The surface this antibody Fv covered on its target, a SnoaL-like protein from Actinomycetes, was largely helical and rich in charged side chains, with a short strand and several loops alongside. All structures and outcomes here came from computation, and none was tested experimentally.

Target: MTAVHPNVETLRAVYRDLTCIGDHLDEHAVLHPATRAVDPDAGEVRGAAAVQRWEVDLVDSTDATLVMDVQHITANDHFGAVLGTLRARFGDQEFTEAFCGLWRFRDGRIVEHWENIYDPRRLAAIASADRRSG

Starting Fv: VH: EVQLQQSGAEVVRSGASVKLSCTASGFERPPSEVHWVKQRPEKGLEWIGWILSKSKTTYVPKFQGKATMTADTSSNTAYLQLSSLTSEDTAVYYCNAIFYSRRGSENYWGQGTLVTVSA VL: DIVMTQSQKFMSTSVGDRVSITCKASQNVGRRVAWYQQKPGQSPKLMIYSAGRRFTGVPDRFTGSGSGTDFTLTISNMQSEDLADYFCQQSIGDNLTFGAGTKLELK

A model of the two together, with the target as the first chain:
């Protein structure tokens, strides 16, 4: 049994609470949204502040229902992968899908993250339909 | 009552430095992020940078070397130091504190501090 | 840097009017646009985030719309307390940037 890699601990903390990601971001970190292949407006999110706001906005949009059920984490000095199930409610829509998070690290800091989900079209449709009442 | 109080207006000479403060009161915990924003009437709002969790700082490139952000957790005070002041630094400077919550983020602004750089 | 352009520096309006303030990004920013209100002598106040989501406590007469490069803040049934400067802001690039602002004035 080897000791747990620090980047594994970082990913465990991030998936426990996405709003904490900023503690681990490189200044120039880049996030690639899960819907990037199906939504022309889902471009890269560049910079630590922008990535932090992206994750906070995601959490806020689910009205505190977001759960990232992590099944597996692996990481080394340069890369990490997380497999699990995302559960959330967007407005009145229940959403449950398998996800794979891919992560790039440099010196223990997150420099790049790819969000991947089984059905990005379904997520894009739910996200575009989800609006707070009013 | 939650409140961000910024230090008072400053009149400083060109070439000098100034250190502005932003003190949080009425909070049960420290803010998750503190951001600094510069405002000049003709240039609008400019983001300077932010401190995450009181340790990690990120600066917009044009402010690297100009601005230094620090924080003191014992007094819940964030600081912005501006160096080598010129007339371009005459502006109102705001602090903006953000508190993360699973029920939604809280977003507070200080009242702003006017810095006037004299020749 | 991503430039956020608000083509109207001033807009004249009356109480009860429907007002639309536009903002154009120099490149695709998705829905990563916020709107801030600033009254004379006051700090900015977050009104809209993620292009169309109202921040807590913001009246429902404020609506945001758009994605990609073109964004609009609409105030239905304009009230006297809505007279202010309005700034758009993008949060997708390396550097967060604001538009130059649009000031609402009474006719």

Binder residues carry H: or L: for the heavy or light chain, numbered sequentially along each, and target residues have no prefix. Each round edited the baseline, meaning the best design up to that point.

Round 1 tried H:E33Q + H:G104Y. Put simply, the pair made the binder stick less tightly in the prediction. H:Glu33 in CDR-H1 had only grazed Gln52, and H:Gly104 in CDR-H3 had grazed Asp60. The variant had no reliable pose, so although tyrosine may have crowded the glycine's spot, neither edit could be blamed individually.

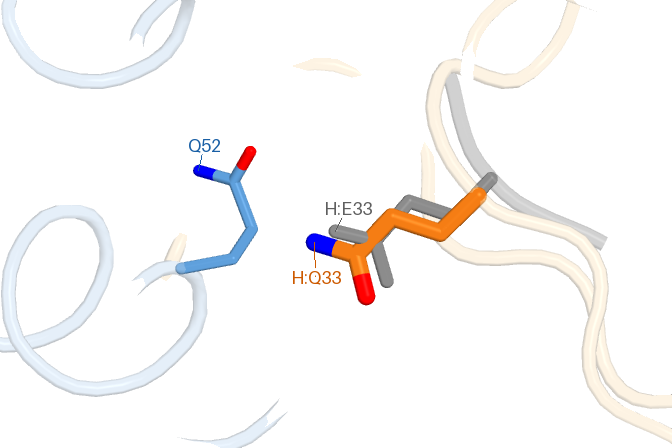
H:E33Q near target Gln52, with the variant overlaid on the earlier pose (old side chain gray, new one orange, target residues blue). Throughout, dashed lines are the polar contacts of just the one model drawn; the text counts only contacts that most of the models share.

In round 2, introducing H:Y100R + L:R54S + L:I92R sharply lowered predicted binding. H:Tyr100 had rested against Thr19, Gln52 and Val56. L:Ile92 in CDR-L3 had lain along Gly43, Glu44 and Val45, with a backbone hydrogen bond to Arg46, while L:Arg54 was peripheral. No trustworthy pose emerged, plausibly because two packing residues became charged at once.

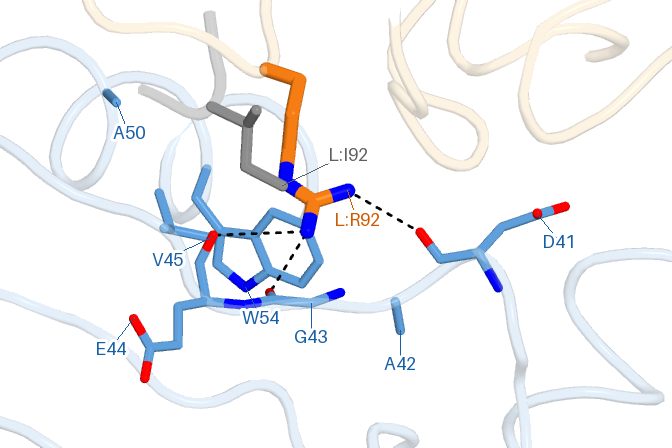
L:I92R with target Asp41 through Val45, Ala50 and Trp54.

Edited by H:T58L in round 3, the binder was expected to bind more strongly, and this became the baseline. Neither side chain at this CDR-H2 position held a steady target contact. Nearby, H:Leu52 moved from Gly22 to Ala48, but the contacts did not really explain the gain.

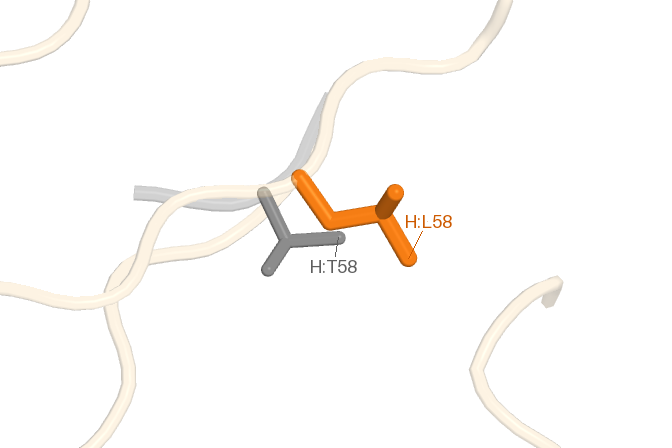
H:T58L, with the previous binder overlaid on the variant's pose and no target residue near enough to draw.

Round 4 brought H:S105K + L:S50T, which made the modelled binder stick far less tightly. H:Ser105 had hydrogen-bonded to Asp60, and L:Ser50 in CDR-L2 to Asp57. The variant could not be placed with confidence. Perhaps a long lysine or a branched threonine fitted poorly where small hydroxyls had met these carboxylates.

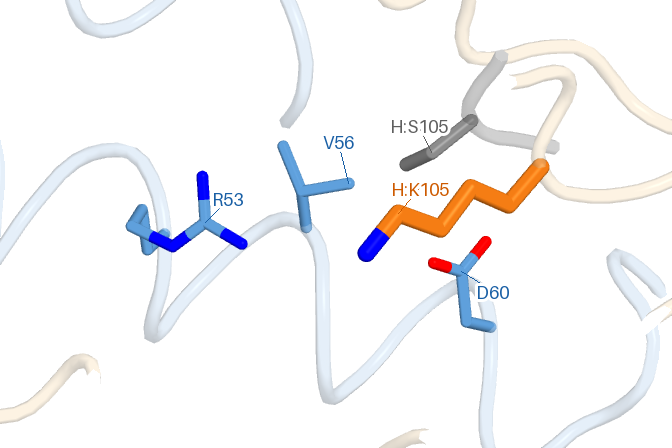
H:S105K with target Arg53, Val56 and Asp60.

Introducing H:E33K in round 5 greatly lowered computed binding. The glutamate had sat at the edge of contact with Ala49 and Arg53. Lysine gave no dependable pose, but repulsion from Arg53 was a reasonable suspect.

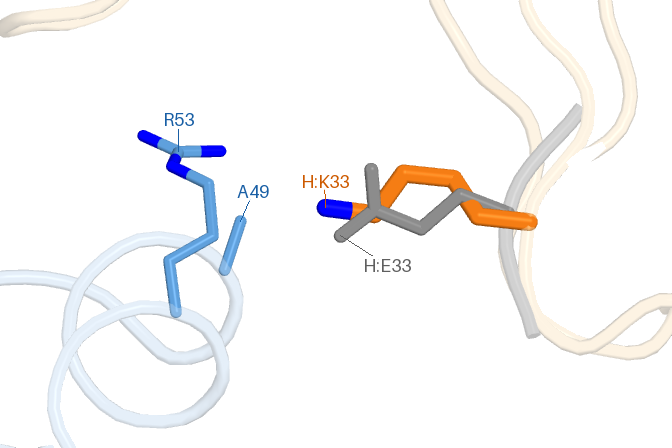
H:E33K near target Ala49 and Arg53, with the variant overlaid on the earlier pose.

With L:S91Y in round 6, the binder was predicted to bind much more strongly, and the edit was carried forward. This CDR-L3 serine had only brushed Arg53. Tyrosine packed against it and hydrogen-bonded to Asp57, so the longer side chain apparently filled a gap with both a flat ring and a polar tip. Elsewhere, H:Leu58 reached Glu27, L:Tyr49 bonded to Asp60, and L:Asp94 bonded to the Ala48 backbone.

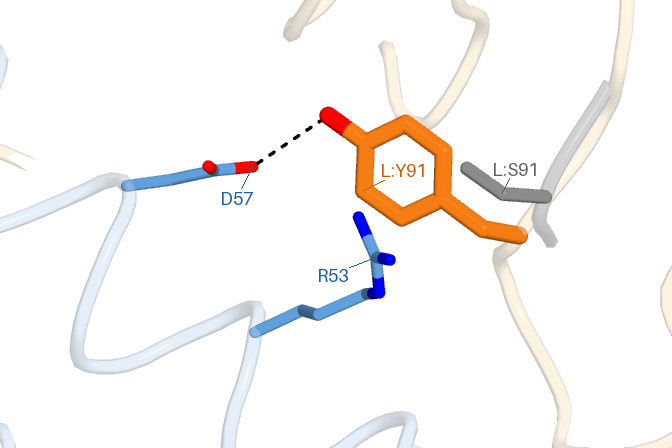
L:S91Y with target Arg53 and Asp57.

Round 7 was H:S105D. In short, it made the binder stick much less tightly in the model. The serine had been just within reach of Val56 and Asp60. Aspartate packed against Val56 but put a negative charge beside Asp60, the likely cost. L:Tyr49 also lost its hydrogen bond to Asp60.

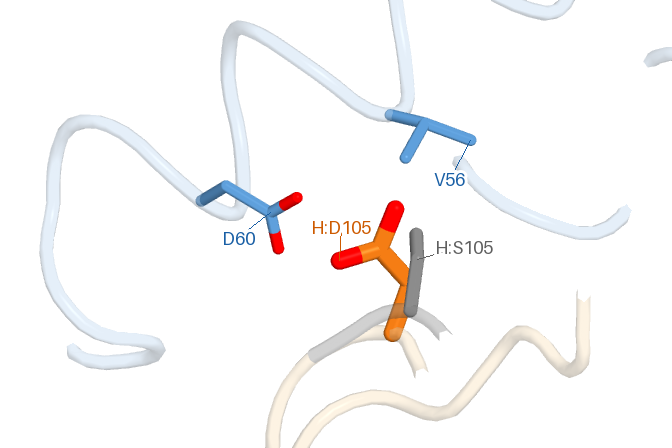
H:S105D with target Val56 and Asp60.

In round 8, introducing H:H35N + H:S105L cut predicted binding steeply. H:His35 had lightly touched Arg53, as H:Ser105 had Val56 and Asp60, and neither replacement kept a steady contact. L:Tyr91 lost its bond to Asp57 too. Basic, acidic and greasy replacements for H:Ser105 had now all fared badly, suggesting a preference for something small and neutral, though only aspartate was tested alone.

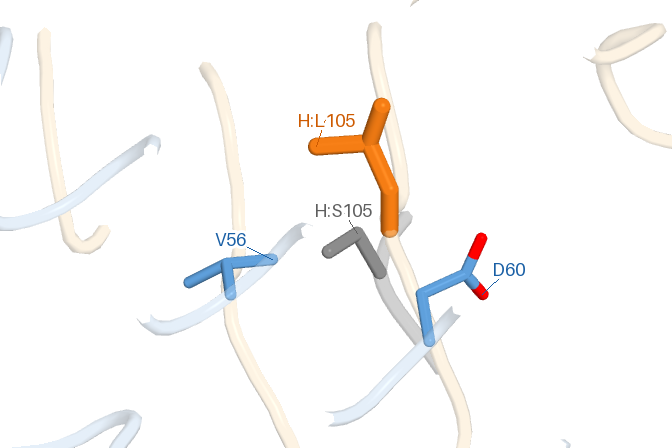
H:S105L with target Val56 and Asp60.

Given H:E33Q + H:R102Y + L:R32K in round 9, the binder was expected to bind far less strongly. H:Gln33 gained hydrogen bonds to Gln52 and the Ala49 backbone. However, H:Arg102 had bonded to the Arg16 backbone and packed against Asp17, whereas tyrosine merely skimmed Thr19, Val59 and Ala64. L:Lys32 kept the arginine's Trp54 contact and Asp57 salt bridge but lost its packing against Asp57. Either arginine replacement could have been responsible.

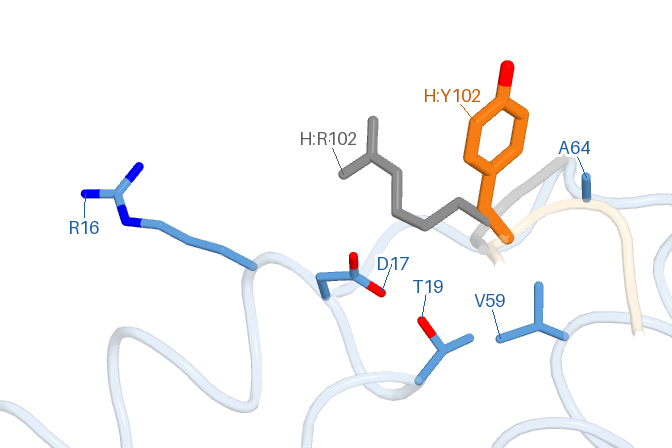
H:R102Y with target Arg16, Asp17, Thr19, Val59 and Ala64.

Round 10 made the CDR-L2 edit L:R53K, which loosened the predicted grip. Arginine had packed against Asp60, close to the like-charged Arg132. Lysine bonded to the Asp60 backbone and formed a salt bridge with Asp63. That looked attractive locally, but the L:Tyr91–Asp57 and L:Ser67–Asp41 hydrogen bonds disappeared, along with the H:Leu58–Glu27 contact, and those losses may have outweighed it.

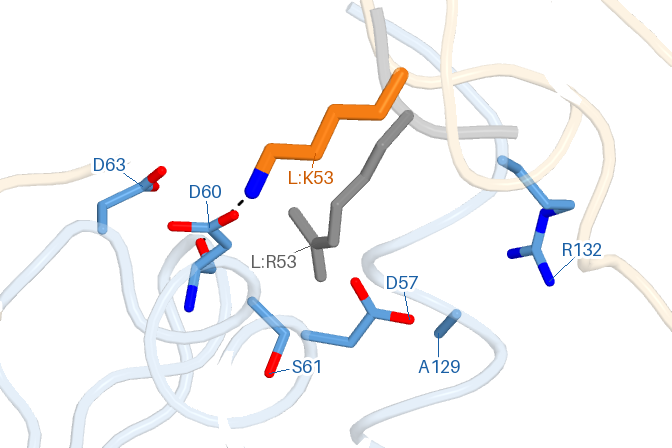
L:R53K with target Asp57, Asp60, Ser61, Asp63 and Arg132.

Introducing H:R102K in round 11 left modelled binding essentially intact, and the baseline stayed. Lysine reproduced both the hydrogen bond to the Arg16 backbone and the packing against Asp17. Either long, positive side chain seemed to suit this spot.

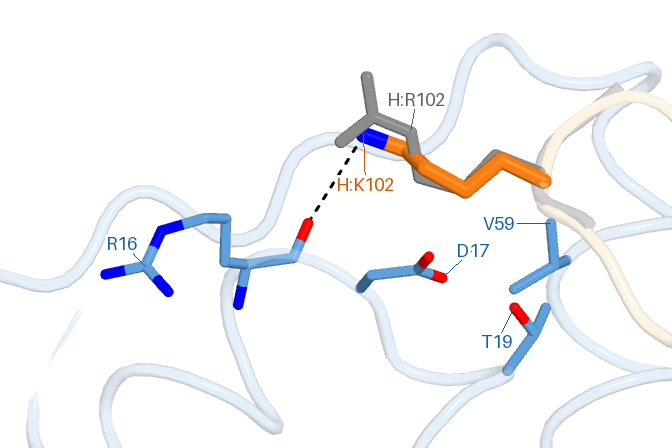
H:R102K with target Arg16, Asp17, Thr19 and Val59.

Edited by H:L58F + L:R53S in round 12, the binder was predicted to bind about as strongly, so neither edit was kept. Phenylalanine lost the leucine's Glu27 contact, and serine gave up Asp60 to hover near Asp130 and Arg131. Meanwhile H:Tyr100 gained Thr19 and H:Ser105 hydrogen-bonded to Asp60, possibly compensating. A positive charge at L:53 was apparently dispensable in this combination.

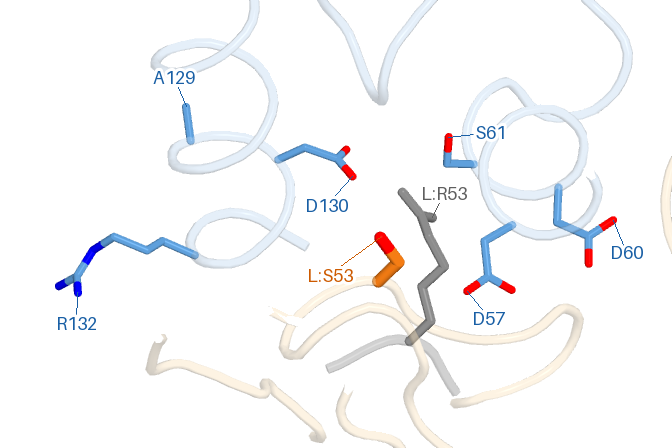
L:R53S with target Asp57, Asp60, Ser61, Asp130 and Arg132.

Round 13 combined H:S32N + H:E106R + L:G93N. Together they made the binder stick more tightly in the prediction, and all three entered the baseline. Neither heavy-chain position had a steady target contact before or after, and L:Asn93 only grazed Arg46 and Ala50, as glycine had. The contacts left this gain unexplained.

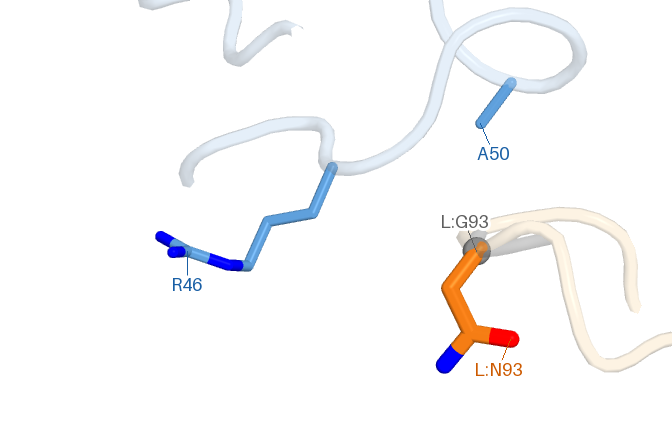
L:G93N with target Arg46 and Ala50.

In round 14, introducing H:E33Q + L:R31N raised computed binding, and both were kept. L:Arg31 in CDR-L1 had pressed against the like-charged Arg131, while asparagine only brushed it and Trp54, probably easing repulsion. H:Gln33 stayed marginal near Gln52. The pose shifted: H:Tyr100 gained Thr19 and H:Ser105 bonded to Asp60, while L:Tyr49 lost its bond there. H:E33Q had also appeared in two losing combinations, so its own contribution remained unclear.

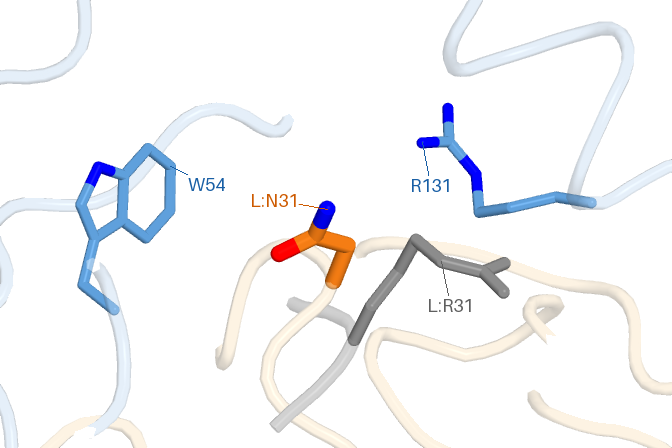
L:R31N with target Trp54 and Arg131.

That variant was the best overall, with a confidently modelled interface and far better predicted binding than the start. It carried H:S32N + H:E33Q + H:T58L + H:E106R + L:R31N + L:S91Y + L:G93N.

Final Fv: VH: EVQLQQSGAEVVRSGASVKLSCTASGFERPPNQVHWVKQRPEKGLEWIGWILSKSKTLYVPKFQGKATMTADTSSNTAYLQLSSLTSEDTAVYYCNAIFYSRRGSRNYWGQGTLVTVSA VL: DIVMTQSQKFMSTSVGDRVSITCKASQNVGNRVAWYQQKPGQSPKLMIYSAGRRFTGVPDRFTGSGSGTDFTLTISNMQSEDLADYFCQQYINDNLTFGAGTKLELK

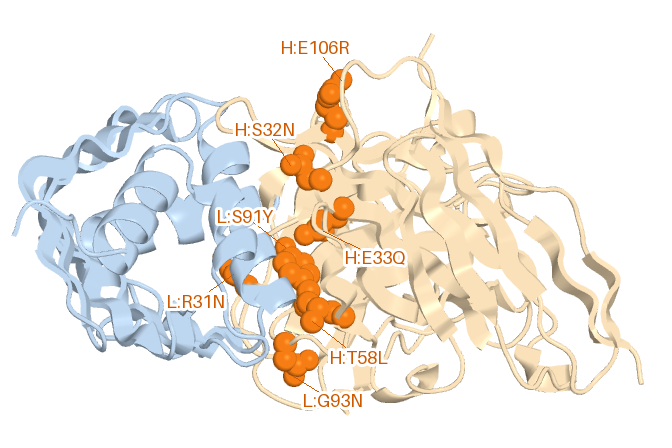
The whole final complex, with the target pale blue, the binder pale orange and side chains that differ from the start as orange spheres.

Overall, the predictions favored a binder built around the target helix from Ala48 to Ser61. The clearest gain came from tyrosine at L:91, lying against Arg53 and bonding to Asp57. Around it, the best design used arginine at L:32 for Trp54 and Asp57, small hydroxyls at L:50 and H:105 for Asp57 and Asp60, and tyrosine at H:100 for Thr19, Gln52 and Val56. L:Ile92 and L:Asp94 held the neighbouring strand through backbone bonds to Arg46. Most of these were never edited alone, so their individual importance was inferred.

At the edges, the predictions favored leucine over threonine at H:58, accepted arginine or lysine at H:102 beside Asp17, and preferred arginine to lysine at L:53. A neutral residue at L:31, next to Arg131, was part of a favored pair. They argued against like charges facing each other, as with aspartate at H:105 by Asp60 or lysine at H:33 near Arg53, and more tentatively against bulk at H:105 or arginines in the packing positions H:100 and L:92.